The target is a DUF6624 domain-containing protein from Micromonospora.

Target sequence: MSYLIPLLGVPGRRRSRPPCPGREALELLRAAVADGQASPGNLAYLEDRVAVAQGEPQTYGTQVRCGARGPVPATPIRDEAAVDSRRATAGLQPLAAYLSEMAAICAESEDQPLD

Starting binder, a nanobody, with both chains numbered straight along the sequence: QVQLVESGGGLVQPGGSLRLSCAASGFTLSDYTVNWYRQVPGQGLEWVTSILTSGKTVYADSVKGRFTVSRDNPKSTVSLQMNSLKPEDTGVYYCMANKPFHPGGSHWGQGTQVTVSS

Predicted starting complex, target first:
């Protein structure tokens, strides 16, 4: 792994690690969204994918898997009571509508890859 | 030109009814989920109900049994029938259309005011 730009910063209590490829892509996509060059919805999916890969709670609930009783979040959703506001800001459909669509997909296939 | 326009808002007394409409132009509404949100001053957006491309409906617990969403794809409209209205239903109601599983490309209306007050 390599760093594109040297970090000019104060040493913290935690040692800096080289960014994982997902984390580096996330930083670039955040900048692109801030400049109006990329979709907030794509950023939301990437943020959740990185969180799930780290075993951390999701922010938007975009990462689900087909369980025995329909779709389940891959990891818990952070502050789920506010998730629909966050999803709306990112241009994503409400969580209940999303899970209802996923339920139909799960019923048609025992394993449905998530995009 | 893609457009969603809400209408039917107004002032109504508690216990009354209103019917909101969301009219689409410039795109094929039947390919879209249509969602209703509301916003009360000082609070974030609250999801109210959705109607999927299949016609399946989903409701927030706070409105189940009182609100009914329906779609008329030939007329490119979605309607929200609101019965037994309460002061806490007051807010600006927005419709939003999205294609399932597409992280971009949602379309928003401008909103219509609903006020429930004695």
């Amino acid at each position: 792994m390599s760093y594109l730009i040297p970090l000019l910063g104060v040493p913290g209590r935690r040692r800096s690690r080289p960014p994982c490829p997902g984390r580096e892509a996330l930083e670039l996509l955040r900048a692109a969204v801030a400049d109006g060059q990329a979709s907030p919805g794509n950023l939301a999916y990437l943020e959740d994918r990185v969180a799930v890969a780290q075993g951390e709670p999701q922010t938007y609930g975009t990462q689900v898997r087909c369980g025995a009783r329909g779709p389940v979040p891959a990891t818990p959703i952070r502050d789920e009571a506010a998730v629909d506001s966050r999803r709306a800001t990112a241009g994503l459909q409400p969580l209940a509508a999303y899970l209802s669509e996923m339920a139909a997909i799960c019923a048609e296939s025992e394993d449905q890859p998530l995009d | 030109q893609v457009q969603l326009v809400e209408s039917g808002g107004g002032l109504v007394q508690p216990g009354g009814s209103l019917r909101l409409s969301c009219a689409a132009s410039g795109f094929t509404l039947s390919d879209y989920t249509v969602n209703w949100y509301r916003q009360v001053p000082g609070q974030g957006l609250e999801w109210v109900t959705s109607i999927l491309t299949s016609g399946k409906t989903v409701y927030a617990d706070s409105v189940k049994g009182r609100f009914t969403v329906s779609r008329d794809n030939p007329k490119s409209t979605v309607s929200l029938q609101m019965n037994s209205l309460k002061p806490e239903d007051t807010g600006v109601y927005y419709c939003m259309a999205n294609k399932p599983f597409h992280p971009g490309g949602s379309h928003w209306g401008q909103g219509t005011q609903v006020t429930v007050s004695s």

Every structure and every verdict on binding below was computed; no laboratory measurement of affinity supports any of them.

**Round 1: L52->Q and N98->H**

Against the starting design, the first working design, L52->Q in CDR2 and N98->H in CDR3 were made together, and the pair is predicted to be severely damaging. L52 had packed against the target's A97, S100 and E101, while N98 had hydrogen-bonded to the target's Q93. The variant's modelled pose was too uncertain to show what replaced those contacts. Trading a greasy leucine for polar glutamine probably suits the alanine side of this patch poorly, but the pair cannot say which edit did the harm. The working design stayed as it was.

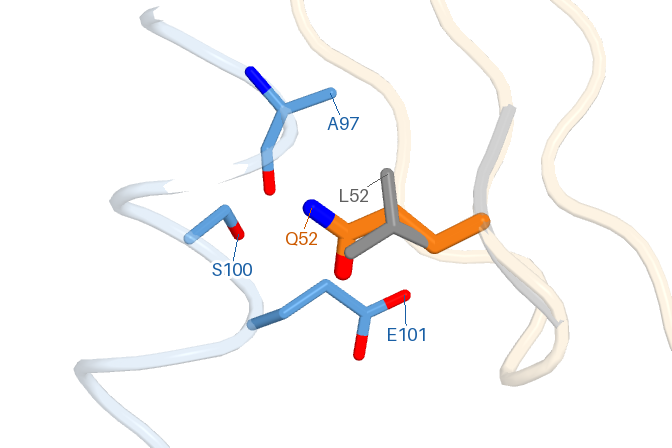
L52->Q in close-up, laid onto the earlier design's pose, with the old side chain gray, the new one orange and the target's A97, S100 and E101 blue. Each close-up shows one of several predicted models, with close polar atoms joined by dashes; the text follows the consensus of the predictions, so the two can differ.

**Round 2: F101->Y and S106->H**

Both edits fell in CDR3, and together they scored below the working design in silico, by a plain margin. F101 had rested against the target's Y98, E101, M102 and I105, and its backbone had hydrogen-bonded to Q93. Y101 kept E101, M102 and I105 and gained a side-chain hydrogen bond to the backbone of E101, but lost Y98 and the bond to Q93. At position 106, serine and histidine both packed on the target's G91. The new bond apparently did not make up for what went missing, though the pair leaves the blame open. Neither edit was kept.

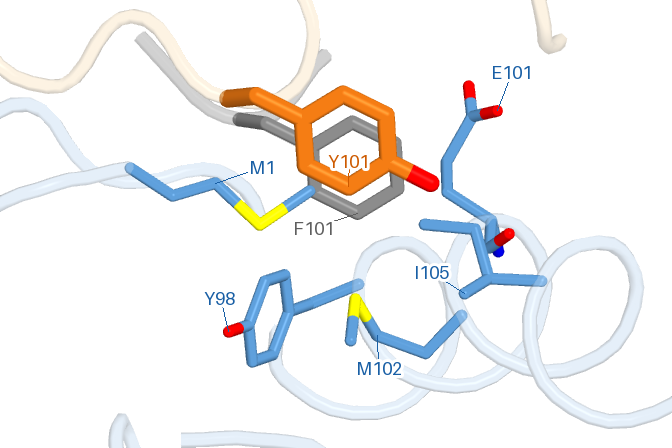
F101->Y in close-up, beside the target's Y98, E101, M102 and I105.

**Round 3: V58->I and S106->A**

V58->I in CDR2 and S106->A in CDR3 went in together, and the variant is predicted to bind better than the working design. V58 had made only slight contact with the target's A96 and S100; I58 settled firmly against A96. A106 still packed on G91, as the serine had. The larger hydrophobic side chain at 58 is a likely contributor, since it fills more space beside an alanine, but the two edits were not separated. Both were carried forward, so the working design now had I58 and A106.

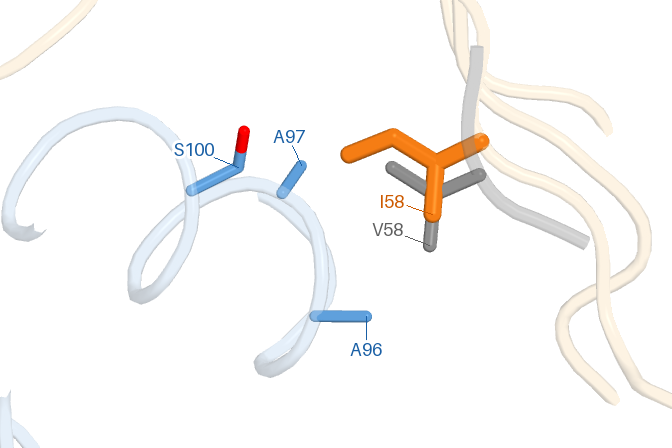
V58->I in close-up, near the target's A96, A97 and S100.

**Round 4: F101->Y**

This CDR3 edit, now on its own, again came out worse than the working design. The phenylalanine packed on the target's Y98, E101, M102 and I105. The tyrosine held on to the last three, hydrogen-bonded through its side chain to the backbone of E101, and lost Y98. A polar hydroxyl is probably a poor fit for a spot lined partly by M102 and I105, even with a hydrogen bond in return. The result shows that F101->Y is enough to lower the prediction without any change at 106. F101 stayed.

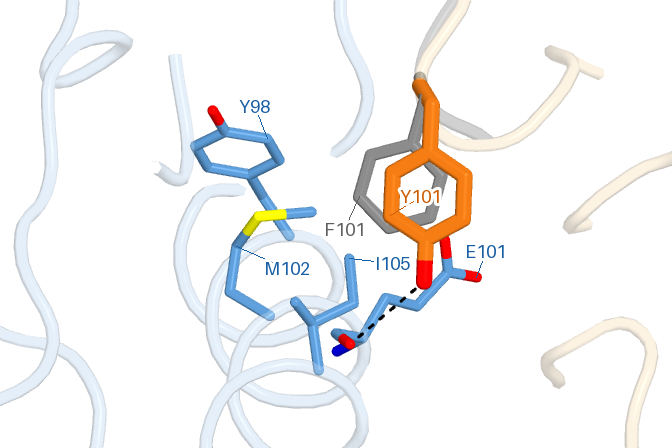
F101->Y in close-up, with the target's Y98, E101, M102 and I105.

**Round 5: I58->K**

With lysine in place of isoleucine at this CDR2 position, computed binding went down sharply. I58 had packed on the target's A96; K58 only grazed A96 and S100. A charged side chain gains little from an alanine, which probably explains much of the drop. The working design kept I58.

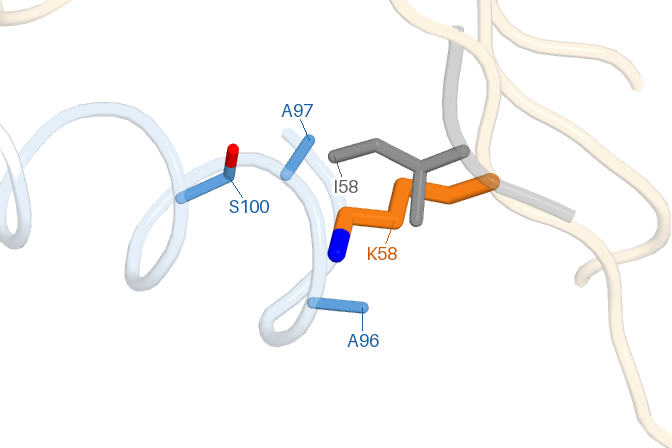
I58->K in close-up, near the target's A96, A97 and S100.

**Round 6: T33->Q and N98->D**

T33->Q in CDR1 and N98->D in CDR3 were tested as a pair, which underperformed the working design in silico by a wide margin. T33 had lightly touched the target's Q93 and E101, and N98 had hydrogen-bonded to Q93 and packed on it. The model gave no trustworthy placement for either new side chain. Aspartate brings a negative charge where asparagine was neutral, and glutamine is bulkier than threonine; either could have hurt, and the pair does not tell them apart. Both edits were dropped.

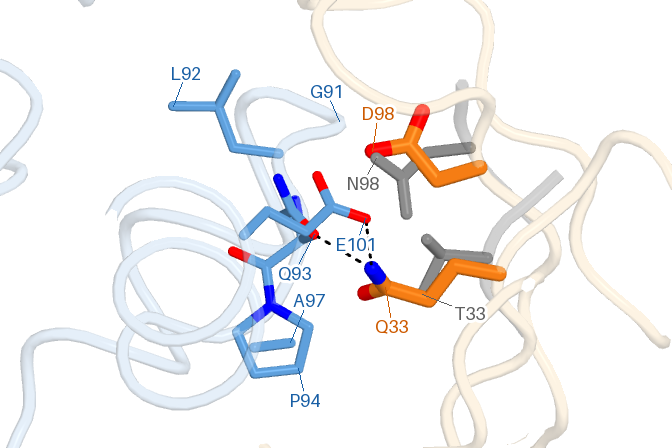
T33->Q and N98->D in close-up, around the target's Q93 and E101.

**Round 7: I58->N**

Asparagine at CDR2 position 58 is predicted to bind far worse than the isoleucine of the working design. The old side chain packed on the target's A96, and the new one had no reliably modelled position. Like lysine, asparagine is polar, so the likely cost is again the loss of a hydrophobic partner for that alanine. I58 remained.

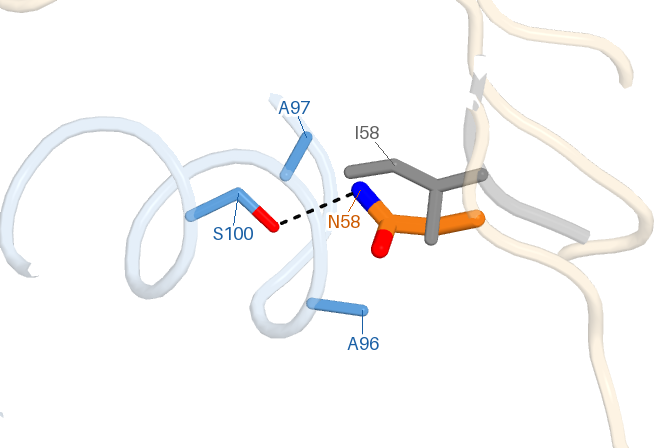
I58->N in close-up, near the target's A96, A97 and S100.

**Round 8: L52->S and G104->A**

This pair, L52->S in CDR2 and G104->A in CDR3, is predicted to be heavily damaging. In the working design L52 packed on the target's A97, and G104 only brushed S39. Confidence in the variant's pose was too low to read new contacts. Serine is smaller and more polar than leucine, so it probably gives up packing against A97, but the contribution of G104->A is unknown. Neither edit was adopted.

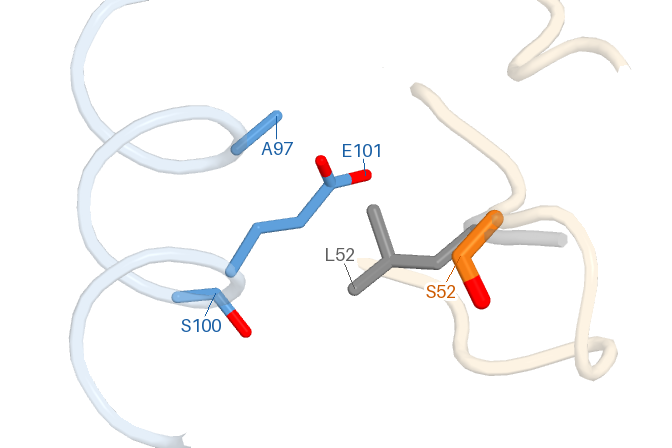
L52->S in close-up, near the target's A97, S100 and E101.

**Round 9: P100->H**

Histidine at this CDR3 position scored far below the working design. P100 had packed on the target's E101, whereas H100 packed on Y98 instead. The effect reached neighboring residues: F101 no longer packed on E101, and the backbone of P103 lost its hydrogen bond to S39. Less packing around E101, from two binder residues at once, is a reasonable explanation for the fall. P100 was retained.

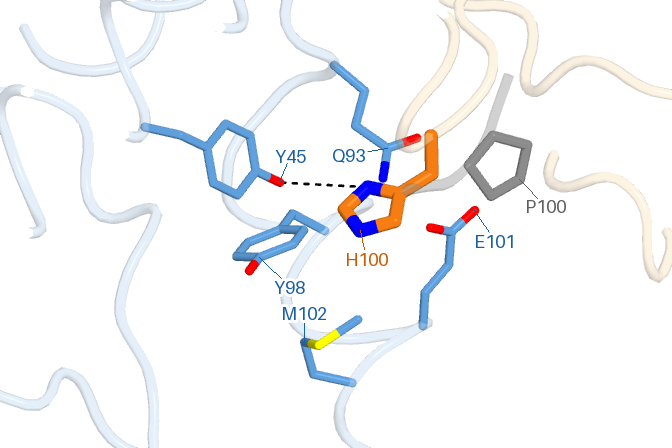
P100->H in close-up, with the target's Y98 and E101 among the residues drawn.

**Round 10: I58->F**

Phenylalanine is hydrophobic, as isoleucine is, yet at CDR2 position 58 it is predicted to be strongly damaging. I58 had packed on the target's A96; the modelled position of F58 was not dependable. The bulk of the aromatic ring may be too much for this spot, which would mean that hydrophobic character alone does not satisfy it. The working design was unchanged.

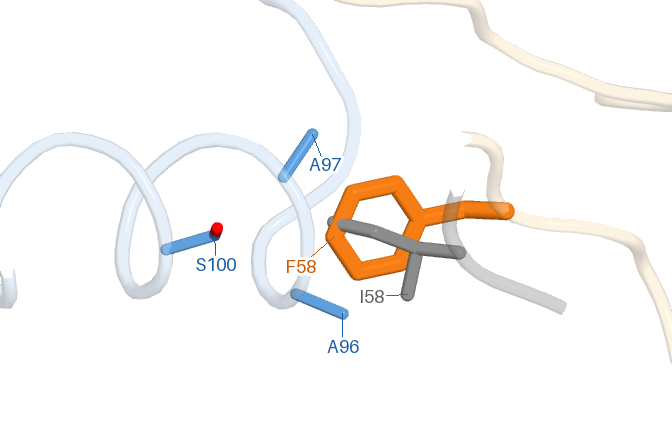
I58->F in close-up, near the target's A96, A97 and S100.

**Round 11: P103->I**

In CDR3, isoleucine for proline at position 103 is predicted to be tolerated, scoring about level with the working design. P103 had packed on the target's G41, N42 and Y45, with a backbone hydrogen bond to S39. I103 kept all three packing partners but not the bond. Preserved hydrophobic packing probably accounts for the even result. With no gain to show, the edit was not carried forward.

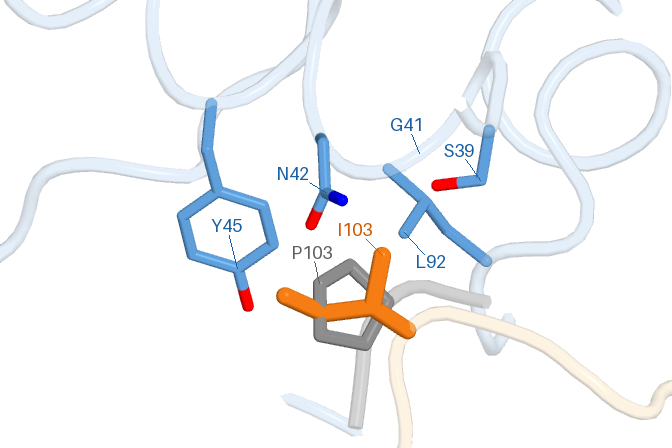
P103->I in close-up, with the target's S39, G41, N42 and Y45.

**Round 12: L52->Y and N98->V**

L52->Y in CDR2 and N98->V in CDR3, made together, sent computed binding down by a large amount. L52 had packed on the target's A97, and N98 had both hydrogen-bonded to Q93 and packed on it. Neither replacement had a confident modelled position. A valine side chain cannot form the hydrogen bond that asparagine can, and tyrosine is much larger than leucine; both are plausible causes, and the pair does not separate them. Both original residues stayed.

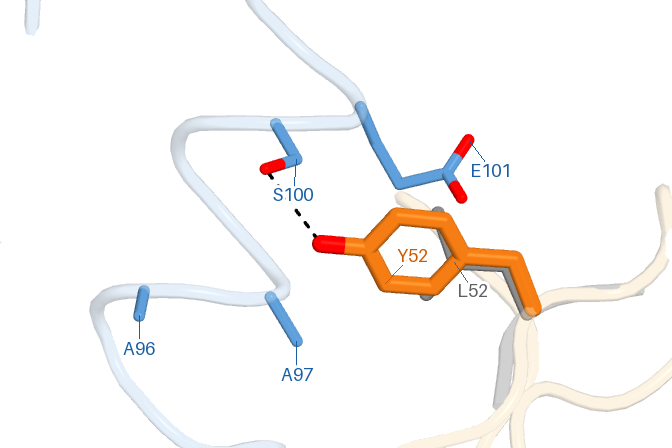
L52->Y in close-up, near the target's A96, A97, S100 and E101.

**Round 13: L52->W**

Tryptophan at CDR2 position 52, with nothing else changed, is predicted to bind far worse than the working design. The leucine's packing on the target's A97 gave way to a placement the model could not settle. Tryptophan's size is the likeliest problem. Here, at least, the loss belongs to position 52 alone. L52 was kept.

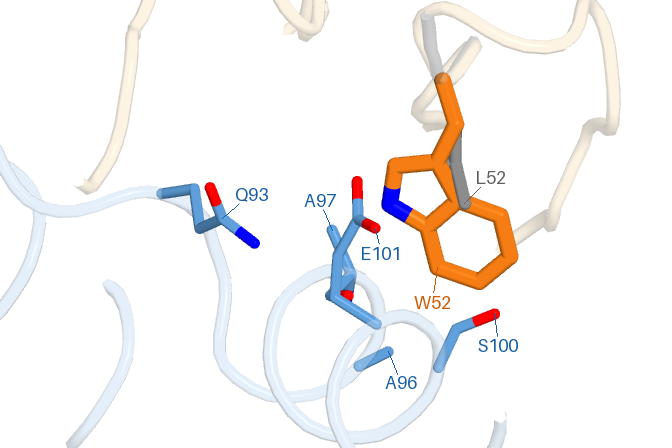
L52->W in close-up, laid onto the earlier design's pose, near the target's A97, S100 and E101.

**Round 14: K99->L**

This CDR3 edit left the prediction about where it was. K99 had made only marginal contact with the target's Q93, and L99 had no lasting contact at all. The backbone hydrogen bond from P103 to S39 also disappeared, without visible cost. A side chain that contributes so little can probably be exchanged freely. The edit was not adopted.

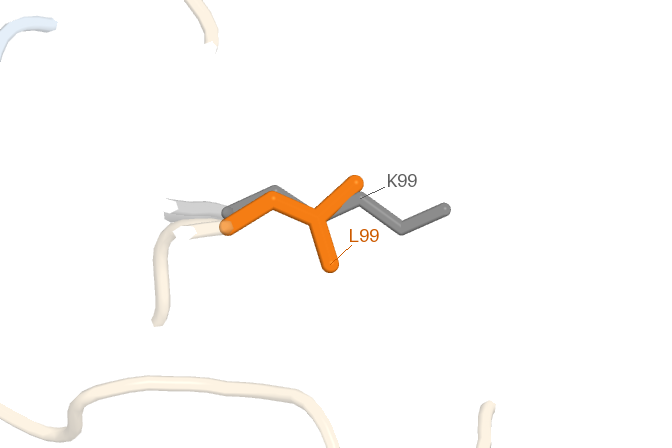
K99->L in close-up, with no target residue near enough to be drawn.

**Round 15: I58->S and P103->A**

I58->S in CDR2 and P103->A in CDR3 were combined, and the variant fell far below the working design in silico. I58 had packed on the target's A96, and P103 on G41, N42 and Y45, with a backbone hydrogen bond to S39. The new pose was too uncertain to interpret. Both replacements are smaller and offer less to pack with, but their shares of the loss are unknown. Neither was kept.

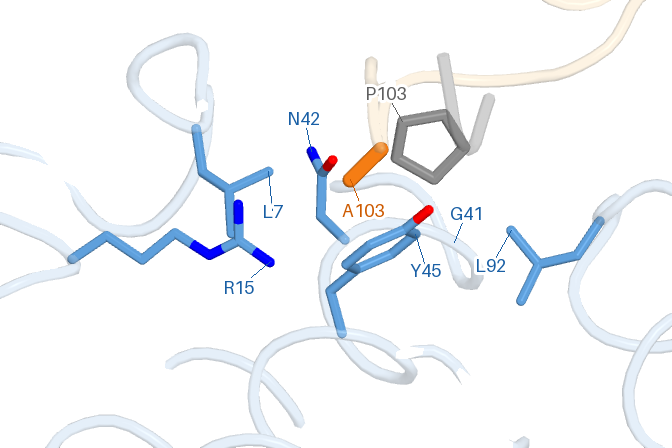
P103->A in close-up, with the target's G41, N42 and Y45 among the residues drawn.

**Round 16: I58->Y**

Tyrosine at CDR2 position 58 is predicted to be badly damaging. Packing of I58 on the target's A96 was replaced by a side chain with no dependable modelled position. As with phenylalanine, the size of the ring is a probable obstacle. The isoleucine stayed in the working design.

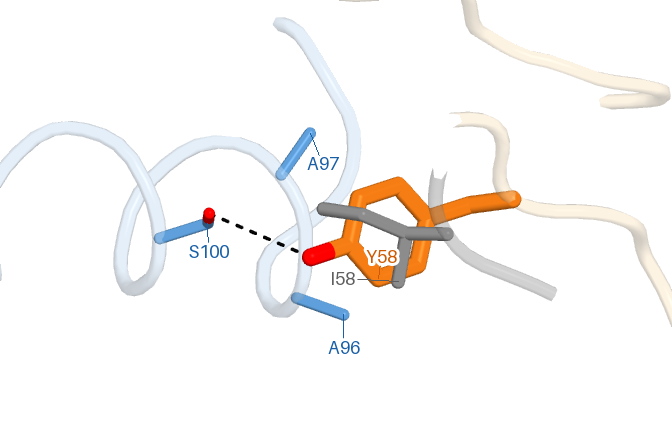
I58->Y in close-up, near the target's A96, A97 and S100.

**Round 17: T33->N**

Asparagine for threonine at CDR1 position 33 is predicted to be advantageous, placing the variant above the working design. T33 had only skimmed the target's Q93 and E101; N33 hydrogen-bonded to both. The backbone bond from P103 to S39 was lost along the way. The gain probably comes from a polar side chain meeting two polar partners. T33->N was carried forward, joining I58 and A106.

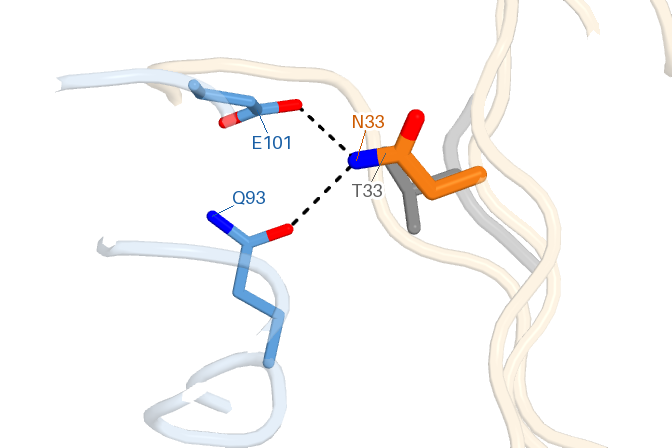
T33->N in close-up, with the target's Q93 and E101.

**Round 18: G104->E**

Glutamate for glycine at this CDR3 position made no appreciable difference to the prediction. G104 had lightly touched the target's S39, and E104 did little more, brushing S39 and N42. Such weak contact before and after fits a neutral result. The edit was not taken up.

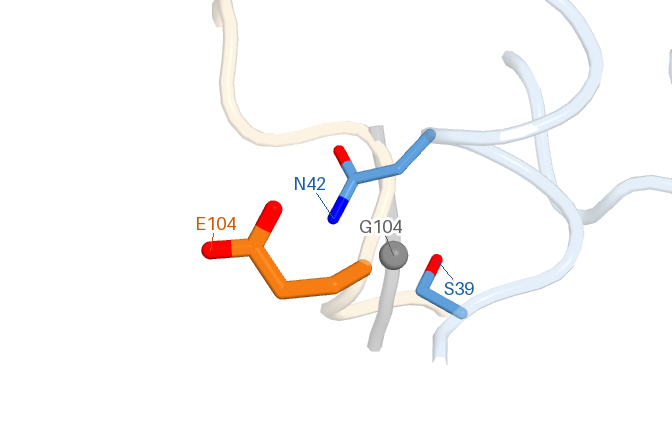
G104->E in close-up, with the target's S39 and N42.

**The final design**

The best design overall was the one reached with T33->N. It differs from the start by three edits, T33->N, V58->I and S106->A, and is predicted to bind better than the start, with moderate confidence in its modelled interface.

Final binder sequence: QVQLVESGGGLVQPGGSLRLSCAASGFTLSDYNVNWYRQVPGQGLEWVTSILTSGKTIYADSVKGRFTVSRDNPKSTVSLQMNSLKPEDTGVYYCMANKPFHPGGAHWGQGTQVTVSS

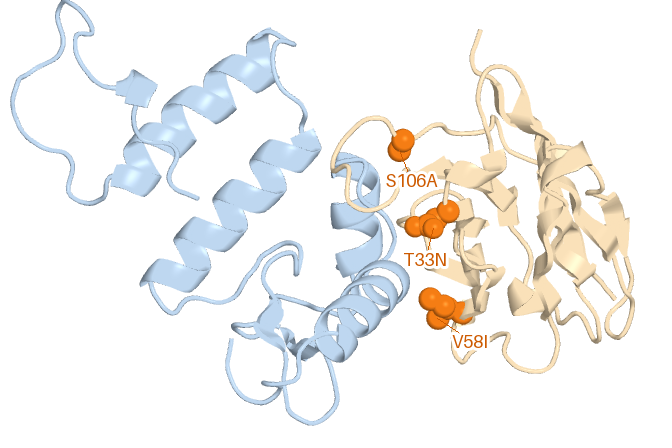
The whole final complex, with the target pale blue, the binder pale orange and the side chains that differ from the start shown as orange spheres.

**What this target wants from a binder**

The predictions favor a mid-sized hydrophobic side chain at position 58, against the target's A96. Isoleucine outperformed every replacement tried there: lysine, asparagine, phenylalanine and tyrosine alone, and serine alongside another edit. Position 52 seems similarly strict. Tryptophan failed there by itself, and glutamine, serine and tyrosine failed in pairs, so leucine is the safer choice.

In CDR3, F101 is best left as phenylalanine beside M102 and I105, and P100 as proline near E101. N98 bonds to Q93 and is worth keeping, though its replacements were only ever tested alongside other edits. At position 33, asparagine is favored for its hydrogen bonds to Q93 and E101; glutamine there was tested only in a losing pair.

Positions 99, 103 and 104 offer more freedom: K99->L, P103->I and G104->E were all roughly neutral. Alanine at 103 and at 104 appeared only in losing pairs, so neither is settled. Alanine at 106 is compatible with the best design, but its own effect is unknown.

Above all, the predictions advise against polar, charged or bulky aromatic side chains at 58, and against giving up hydrophobic packing for a single new hydrogen bond at 101.